Side-chain substitutions in a minibinder against LolA

The site on LolA, the outer membrane lipoprotein carrier protein from Xanthomonadaceae, mixes aliphatic and aromatic side chains with hydroxyls, charges and exposed backbone. A binder must cover the nonpolar surface without leaving polar groups buried and unpaired. All structures and effects described here come from computation, and none has been confirmed by experiment.

Target sequence: MIKSLTCALVLASLAFTGPAHADASADVRAAYTKFIAASSFRAVVTDLDTGKKLTQLEFAAPDRYAITLDGGMRQVIIGRTMHMNIGGQTMKVPLPAAADPSQYRNQKAIDELSAGTAVTRRPDSDEAGEPARVYHFVSQADGKPVESLTFVSKASGMPIQVQTTGSQGKNKFRYQIRYSDFSDPAIVINAPK

Starting sequence of the 63-residue binder: MKKLDIPEEELKKELKKEAKAFKKNIPVYAEIFVGDKDAGNPEFLYDYYKEIYKYLLKKRKKR

Backbone model:
Amino acid sequence: MIKSLTCALVLASLAFTGPAHADASADVRAAYTKFIAASSFRAVVTDLDTGKKLTQLEFAAPDRYAITLDGGMRQVIIGRTMHMNIGGQTMKVPLPAAADPSQYRNQKAIDELSAGTAVTRRPDSDEAGEPARVYHFVSQADGKPVESLTFVSKASGMPIQVQTTGSQGKNKFRYQIRYSDFSDPAIVINAPK
Amino acid sequence: MKKLDIPEEELKKELKKEAKAFKKNIPVYAEIFVGDKDAGNPEFLYDYYKEIYKYLLKKRKKR
Repeated sequence: MIKSLTCALVLASLAFTGPAHADASADVRAAYTKFIAASSFRAVVTDLDTGKKLTQLEFAAPDRYAITLDGGMRQVIIGRTMHMNIGGQTMKVPLPAAADPSQYRNQKAIDELSAGTAVTRRPDSDEAGEPARVYHFVSQADGKPVESLTFVSKASGMPIQVQTTGSQGKNKFRYQIRYSDFSDPAIVINAPK
Repeated sequence: MKKLDIPEEELKKELKKEAKAFKKNIPVYAEIFVGDKDAGNPEFLYDYYKEIYKYLLKKRKKR
């Protein structure tokens, strides 16, 4: 009887000793898993060829987004409703399914991130005074390569910057996304009047 | 329900301007949330504005 219990305890001990190392792909997915748990954040998109800000975004959980495009209007999404200013009037528009951020901000999207591509580590970054691990992978869009560099903060474990290089049709693009103000309660998004 | 008070030609112009602004940003919309490259396809995001236009045309005051 005692020897049988000892054997069972040994097997249970082996079940607690999982792999000590995560691969680079798992590191990126872990950062984004932490990212989708954040209650708020800001993002700024910059065109790296021109230095121009293209998009500013704020998020507040569970379903509030404020989006400002360069040369465009401020759009506010709350739940399933997009609020747009058209002709000086605020219009409530049903959120098209393809524009719904929740289809991208979920565990399924994270599990598919970098799927089928090699993720490699690049030299660490100390840009803007925040040390980060840097990860590289190449994806395909419309049969053309899209190169991504993802910067994960050593201090927070959050993705703090993404640089993307690729092509759409004949146009090449090179963009930077900077994330900031994670879980900042000062980020409040209300429906426009 | 409140009707949108704008001529159709001006509605087209405003939404076309927004679609052009989005086209410059297209690779990054879904990447902001998860880095999904496929959601940045320009034809995909341009179709967002076509759906919005059709909806707003129904809500417009007739002139």

Each candidate is made from, and compared with, the working design, the best obtained up to that point. Target residues are marked as LolA's; all others belong to the binder.

Candidate 1. F33I is predicted to render the binder less potent. In the starting design, F33 in helix 2 rests against LolA L57, Y65, P101 and Y104. The shorter, branched isoleucine may fit this patch poorly, but the variant cannot be placed reliably, so its contacts are unknown.

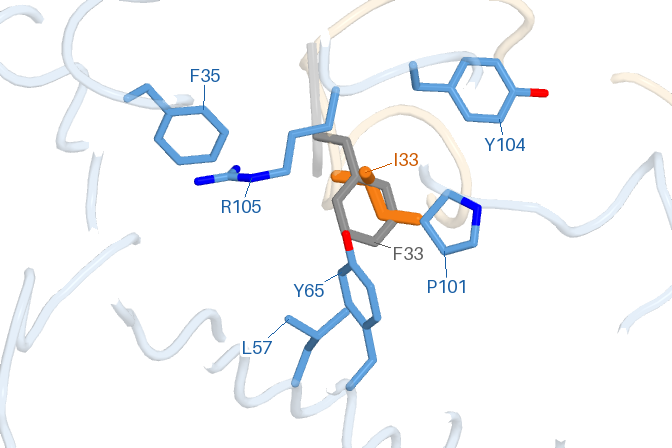
F33I near LolA L57, Y65, P101 and Y104, with the old side chain gray, the new one orange and target residues blue. The close-ups each come from a single predicted structure, whose polar contacts are dashed; the text follows the consensus of the predictions, so the two can differ.

Candidate 2. The G35W+F44V variant is expected to bind about as well as the working design. Loop residue G35 only grazes LolA L113, whereas tryptophan lies against LolA S139. In helix 3, valine nearly loses the contact that F44 makes with LolA A98. Gains and losses may cancel.

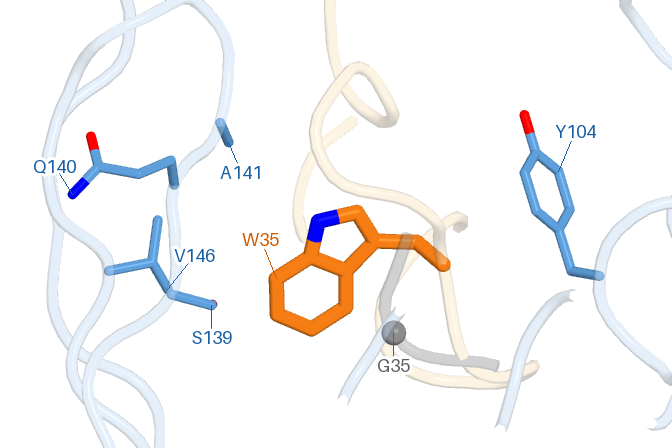
G35W near LolA S139, A141 and V146, with the old binder laid onto the new pose.

Candidate 3. Calculations indicate that E18Y+D36F strongly favors complex formation. In helix 1, E18 touches LolA G72 and M73 and hydrogen-bonds to the latter's backbone. Tyrosine spreads across LolA M73, Q75, M84, N85 and I86 and bonds to the backbone of LolA N85. Loop residue D36 has no lasting contact, but phenylalanine settles among LolA Y32, A109, I110, L113 and F137. Both substitutions trade a carboxylate for a ring that buries nonpolar surface, which probably explains the gain, though their shares are unknown. The pair enters the working design.

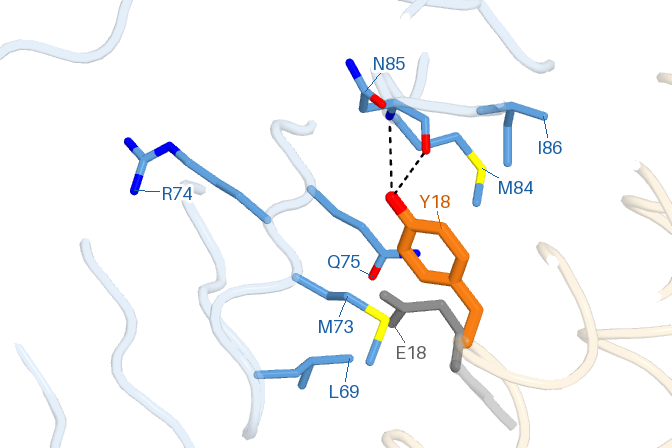
E18Y near LolA M73, Q75, M84, N85 and I86.

Candidate 4. D5N leaves predicted potency essentially unchanged. This loop residue hydrogen-bonds to LolA Q89 through its backbone, which asparagine does equally well, so its charge appears unimportant.

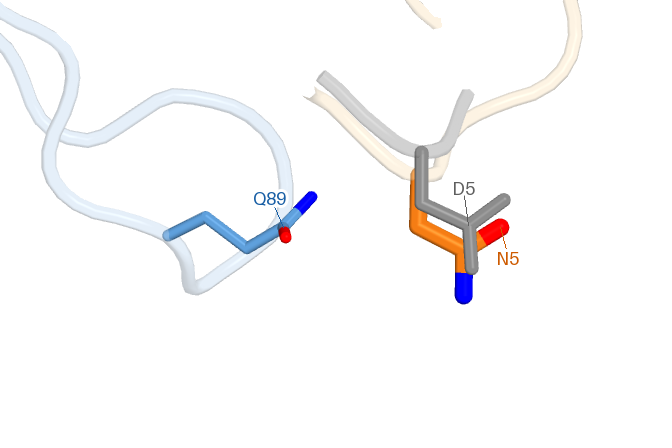
D5N beside LolA Q89.

Candidate 5. The A21K+N25D variant is modelled as a far weaker binder. In helix 1, lysine keeps the contacts of A21 with LolA L69 and M73 and adds a bond to the backbone of LolA D70. Aspartate, however, loses both the packing of N25 against LolA L54 and L69 and its hydrogen bond to LolA T55. A carboxylate may be costly to desolvate between leucines, although the lysine could also contribute.

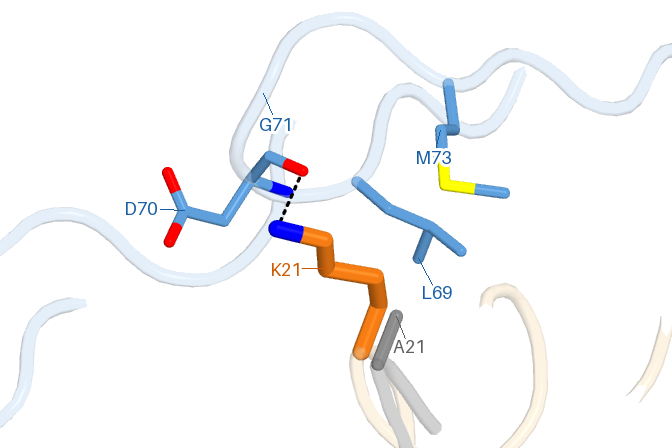
A21K near LolA L69, D70, G71 and M73.

Candidate 6. Calculations indicate that G35F+Y55D strongly disfavors the complex. G35 lies just within reach of LolA Y32, F137 and V162, while Y55 in helix 3 covers LolA V93 and P94. No dependable pose emerges for the variant. Placing a charge at that nonpolar patch is a plausible cause, as is crowding beside the newly installed F36.

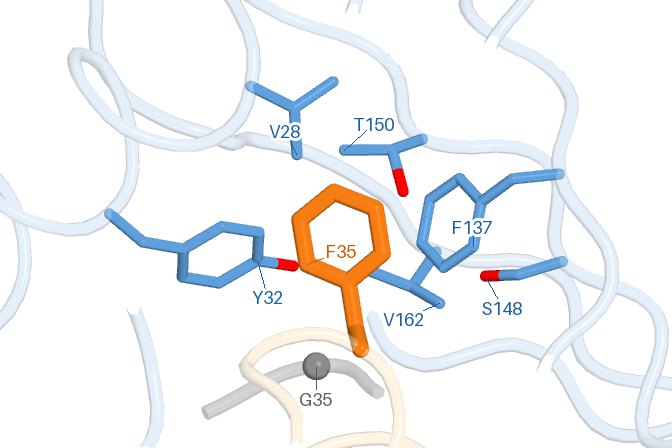
G35F near LolA Y32, F137 and V162, with the variant laid onto the earlier design's pose.

Candidate 7. N25I+F33T is predicted to make the binder neither more nor less potent. Isoleucine gives up the hydrogen bond to LolA T55 but packs against LolA L54, T55 and L69. Threonine loses the packing of the F33 ring and makes only a backbone bond to LolA R105. The ring is thus dispensable in this combination, perhaps because I25 compensates; the contacts do not settle the point.

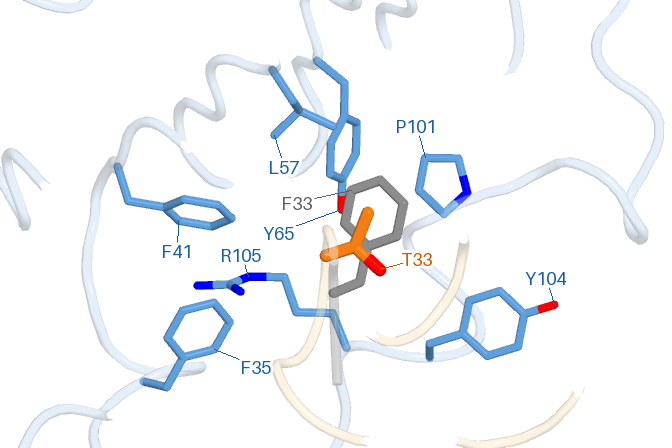
F33T near LolA L57, Y65, P101, Y104 and R105.

Candidate 8. The N25Q+D38P variant is a stronger predicted binder than the working design. Glutamine retains the hydrogen bond to LolA T55 and the contact with LolA L69, while shifting its other packing from LolA L54 to T55. Loop residue D38 only brushes LolA A141, whereas proline sits against LolA Y104 and may stiffen the loop. F33 and V34 also gain contacts with LolA R105. Either substitution could be responsible, and both are carried forward.

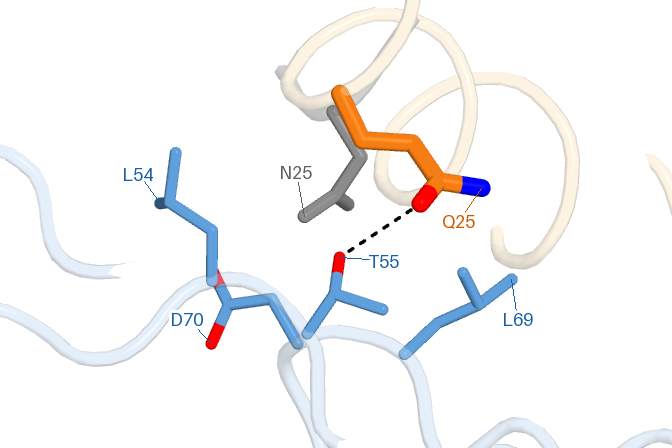
N25Q near LolA L54, T55, L69 and D70.

Candidate 9. Calculations indicate that Q25K+V28I disfavors association. Lysine exchanges the hydrogen bond to LolA T55 for one to the backbone of LolA L54, and neighboring K24 loses its salt bridge to LolA D70. In the adjoining loop, isoleucine keeps the contacts of V28 with LolA V45 and Y175 but loses LolA T164 and I177. The added charge, the added bulk or both may disturb the fit.

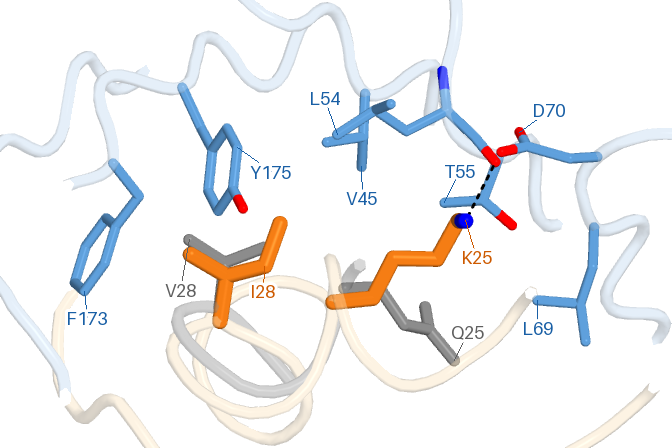
Q25K+V28I near LolA V45, L54, T55, D70 and Y175.

Candidate 10. E31R+F33M lowers the computed potency. In helix 2, arginine replaces the hydrogen bond from E31 to LolA T164 with bonds to LolA S139 and S148, keeping the backbone bond to LolA Y179. Methionine retains much of the F33 packing and touches LolA Y104, but loses LolA I67 and R105. The new contacts apparently fail to repay these losses, which cannot be weighed separately.

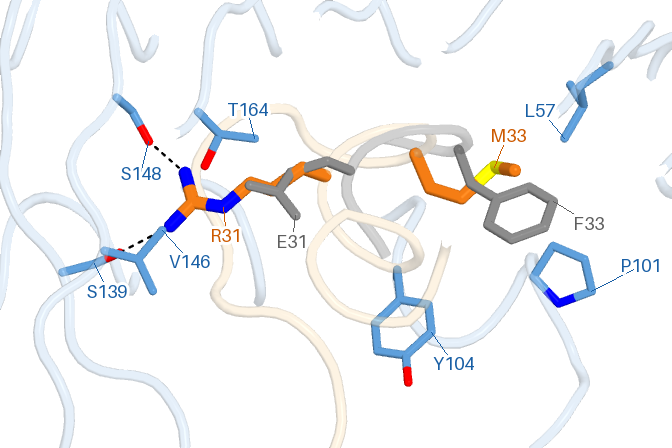
E31R+F33M near LolA L57, P101, Y104, S139, S148 and T164.

Candidate 11. The K24R variant is much like the working design in predicted binding. Both residues, in helix 1, rest on LolA L54 and bond through their backbone to LolA Y175. Arginine lacks the salt bridge to LolA D70, suggesting that this ion pair contributes little.

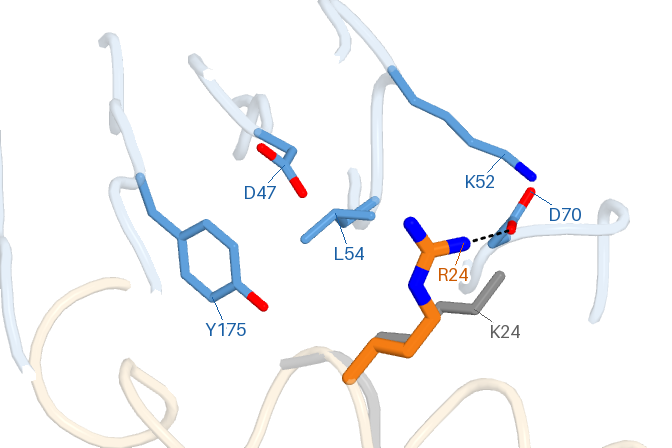
K24R near LolA K52, L54, D70 and Y175.

Candidate 12. Calculations indicate that Y18N+K37Y works against complex formation. Asparagine reaches only LolA M73, giving up the tyrosine's contacts with LolA Q75, M84, N85 and I86. Loop position 37 moves from LolA A141 and V146 to LolA Y104 and L113, and F36 loses LolA A109. The result is consistent with a benefit from the ring at position 18, though K37Y may share the cost.

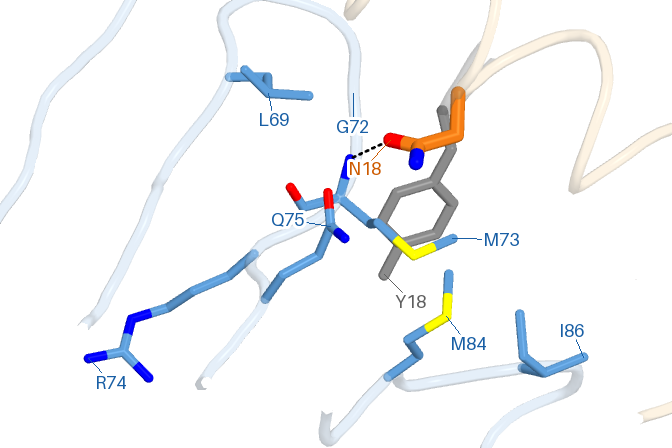
Y18N near LolA G72, M73, Q75, M84 and I86.

Candidate 13. E31D is expected to render the binder less potent. Aspartate keeps the bonds to LolA T164 and Y179, adds one to LolA Y175, and packs against LolA Y175 and I177. Meanwhile, K24 loses its backbone bond to LolA Y175, and P27 and V28 each lose some packing. The shorter side chain may satisfy its partners only by displacing the preceding loop.

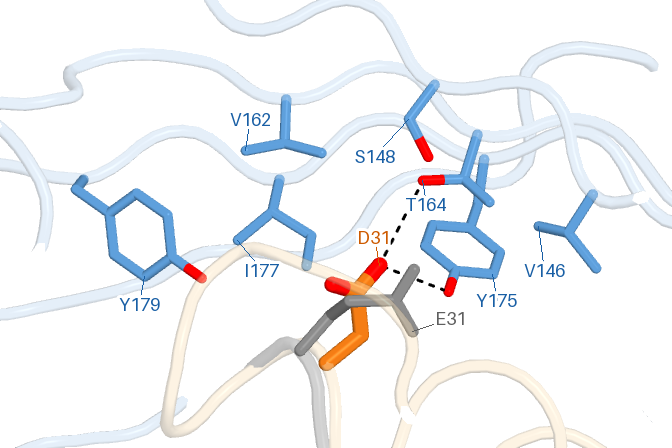
E31D near LolA T164, Y175, I177 and Y179.

Candidate 14. The K24W variant is a weaker binder in the prediction. Tryptophan preserves the contacts with LolA L54 and Y175 and adds LolA T55, but cannot form a salt bridge to LolA D70. Since arginine loses that bridge without penalty, the likelier cause is the rigid bulk of the indole or the loss of positive charge altogether.

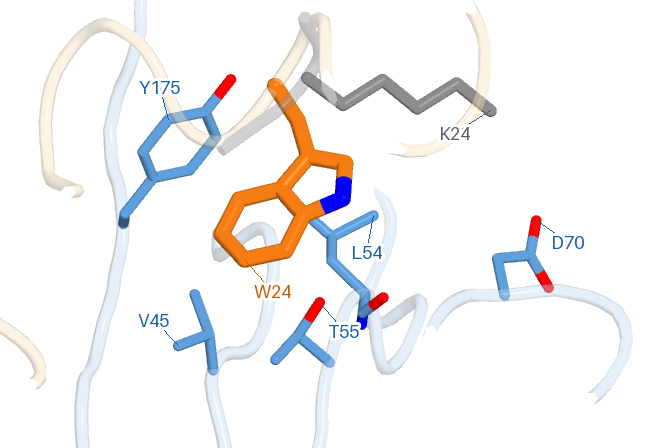
K24W near LolA L54, T55, D70 and Y175.

Candidate 15. Calculations indicate that Y48I favors complex formation. In helix 3, Y48 touches LolA M82, P96 and A99, and isoleucine keeps only the last two. Elsewhere, Y49 gains packing against LolA Q75 and F33 against LolA Y104, while some contacts with LolA M82 and R105 disappear. A compact aliphatic residue may let the helix seat better, although the contacts alone do not explain the gain. Y48I joins the working design.

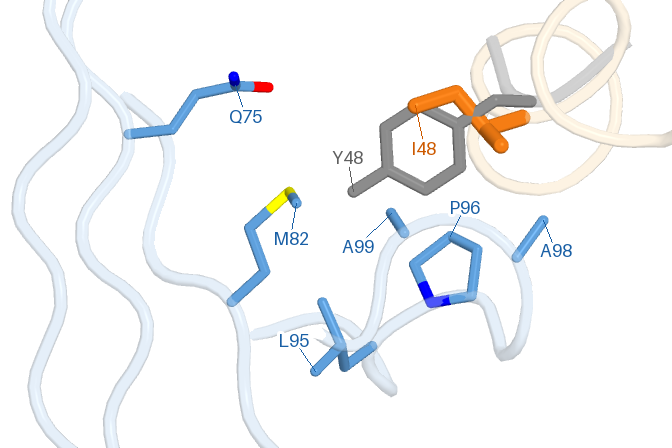
Y48I near LolA M82, P96 and A99.

Candidate 16. E51Q has no appreciable effect on modelled potency. E51 in helix 3 leans on LolA P96, which glutamine scarcely reaches. Neither this contact nor the charge appears to matter much.

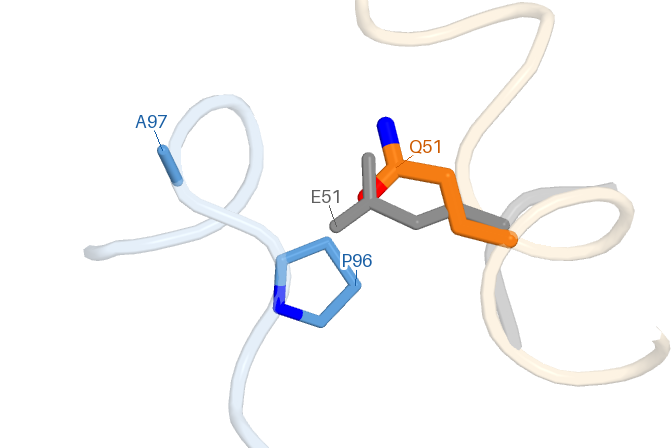
E51Q beside LolA P96 and A97.

Candidate 17. The L56M variant is predicted to match the working design in binding. Both residues, in helix 3, lie against LolA I86, M91 and V93. Helix 1 gains contacts with LolA I86 without net benefit, and the patch seems to accept either nonpolar chain.

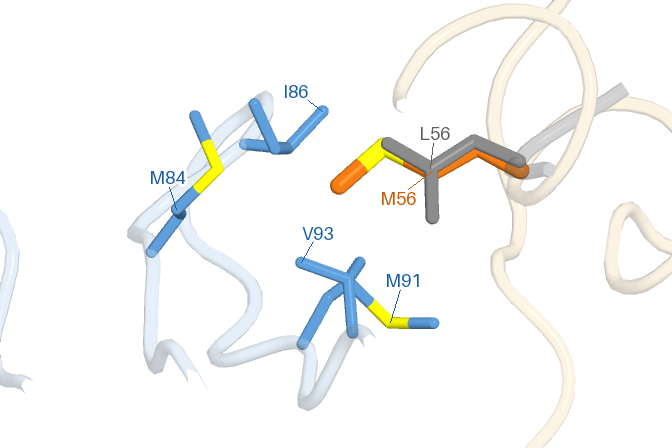
L56M near LolA I86, M91 and V93.

Candidate 18. Calculations indicate that A30P+F33I disfavors the complex. Proline keeps the contact of A30 with LolA Y104. Isoleucine touches LolA P101, Y104 and R105 but falls short of LolA L57 and Y65. This agrees with the decline in candidate 1, although proline may also strain helix 2.

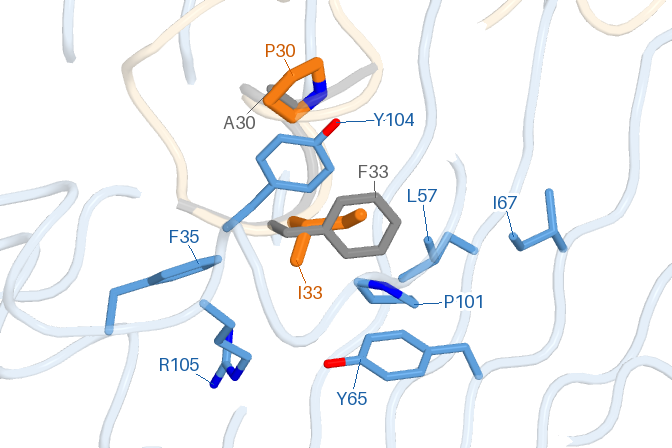
A30P+F33I near LolA L57, Y65, P101, Y104 and R105.

The best design overall is candidate 15, which carries E18Y+N25Q+D36F+D38P+Y48I. Its interface is modelled with confidence, and it is predicted to bind far better than the starting design.

Final sequence: MKKLDIPEEELKKELKKYAKAFKKQIPVYAEIFVGFKPAGNPEFLYDIYKEIYKYLLKKRKKR

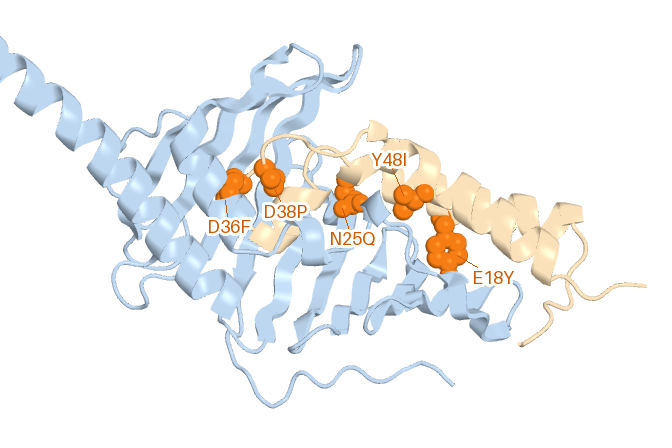
The final complex, with LolA pale blue, the binder pale orange and side chains that differ from the start shown as orange spheres.

The predictions favor a binder that covers several nonpolar patches of LolA. The largest gain comes with two aromatic residues introduced together: Y18 over LolA M73, Q75 and M84, and F36 among LolA Y32, A109, I110, L113 and F137. At position 33, phenylalanine is preferred to isoleucine against LolA L57 and Y65, though threonine is tolerated alongside N25I. Along helix 3, isoleucine is favored over tyrosine at 48, Y55 covers LolA V93 and P94, and either leucine or methionine serves at 56.

Among the polar positions, the predictions favor glutamate at 31, reaching LolA T164, and a flexible cation at 24. An uncharged residue suits position 25, with glutamine favored in combination with P38. Removing the charge at 5 or 51 makes little difference. F33I, E31D and K24W are each disfavored alone. Charges at 21, 25 or 55 also merit caution, although they appear only in paired substitutions.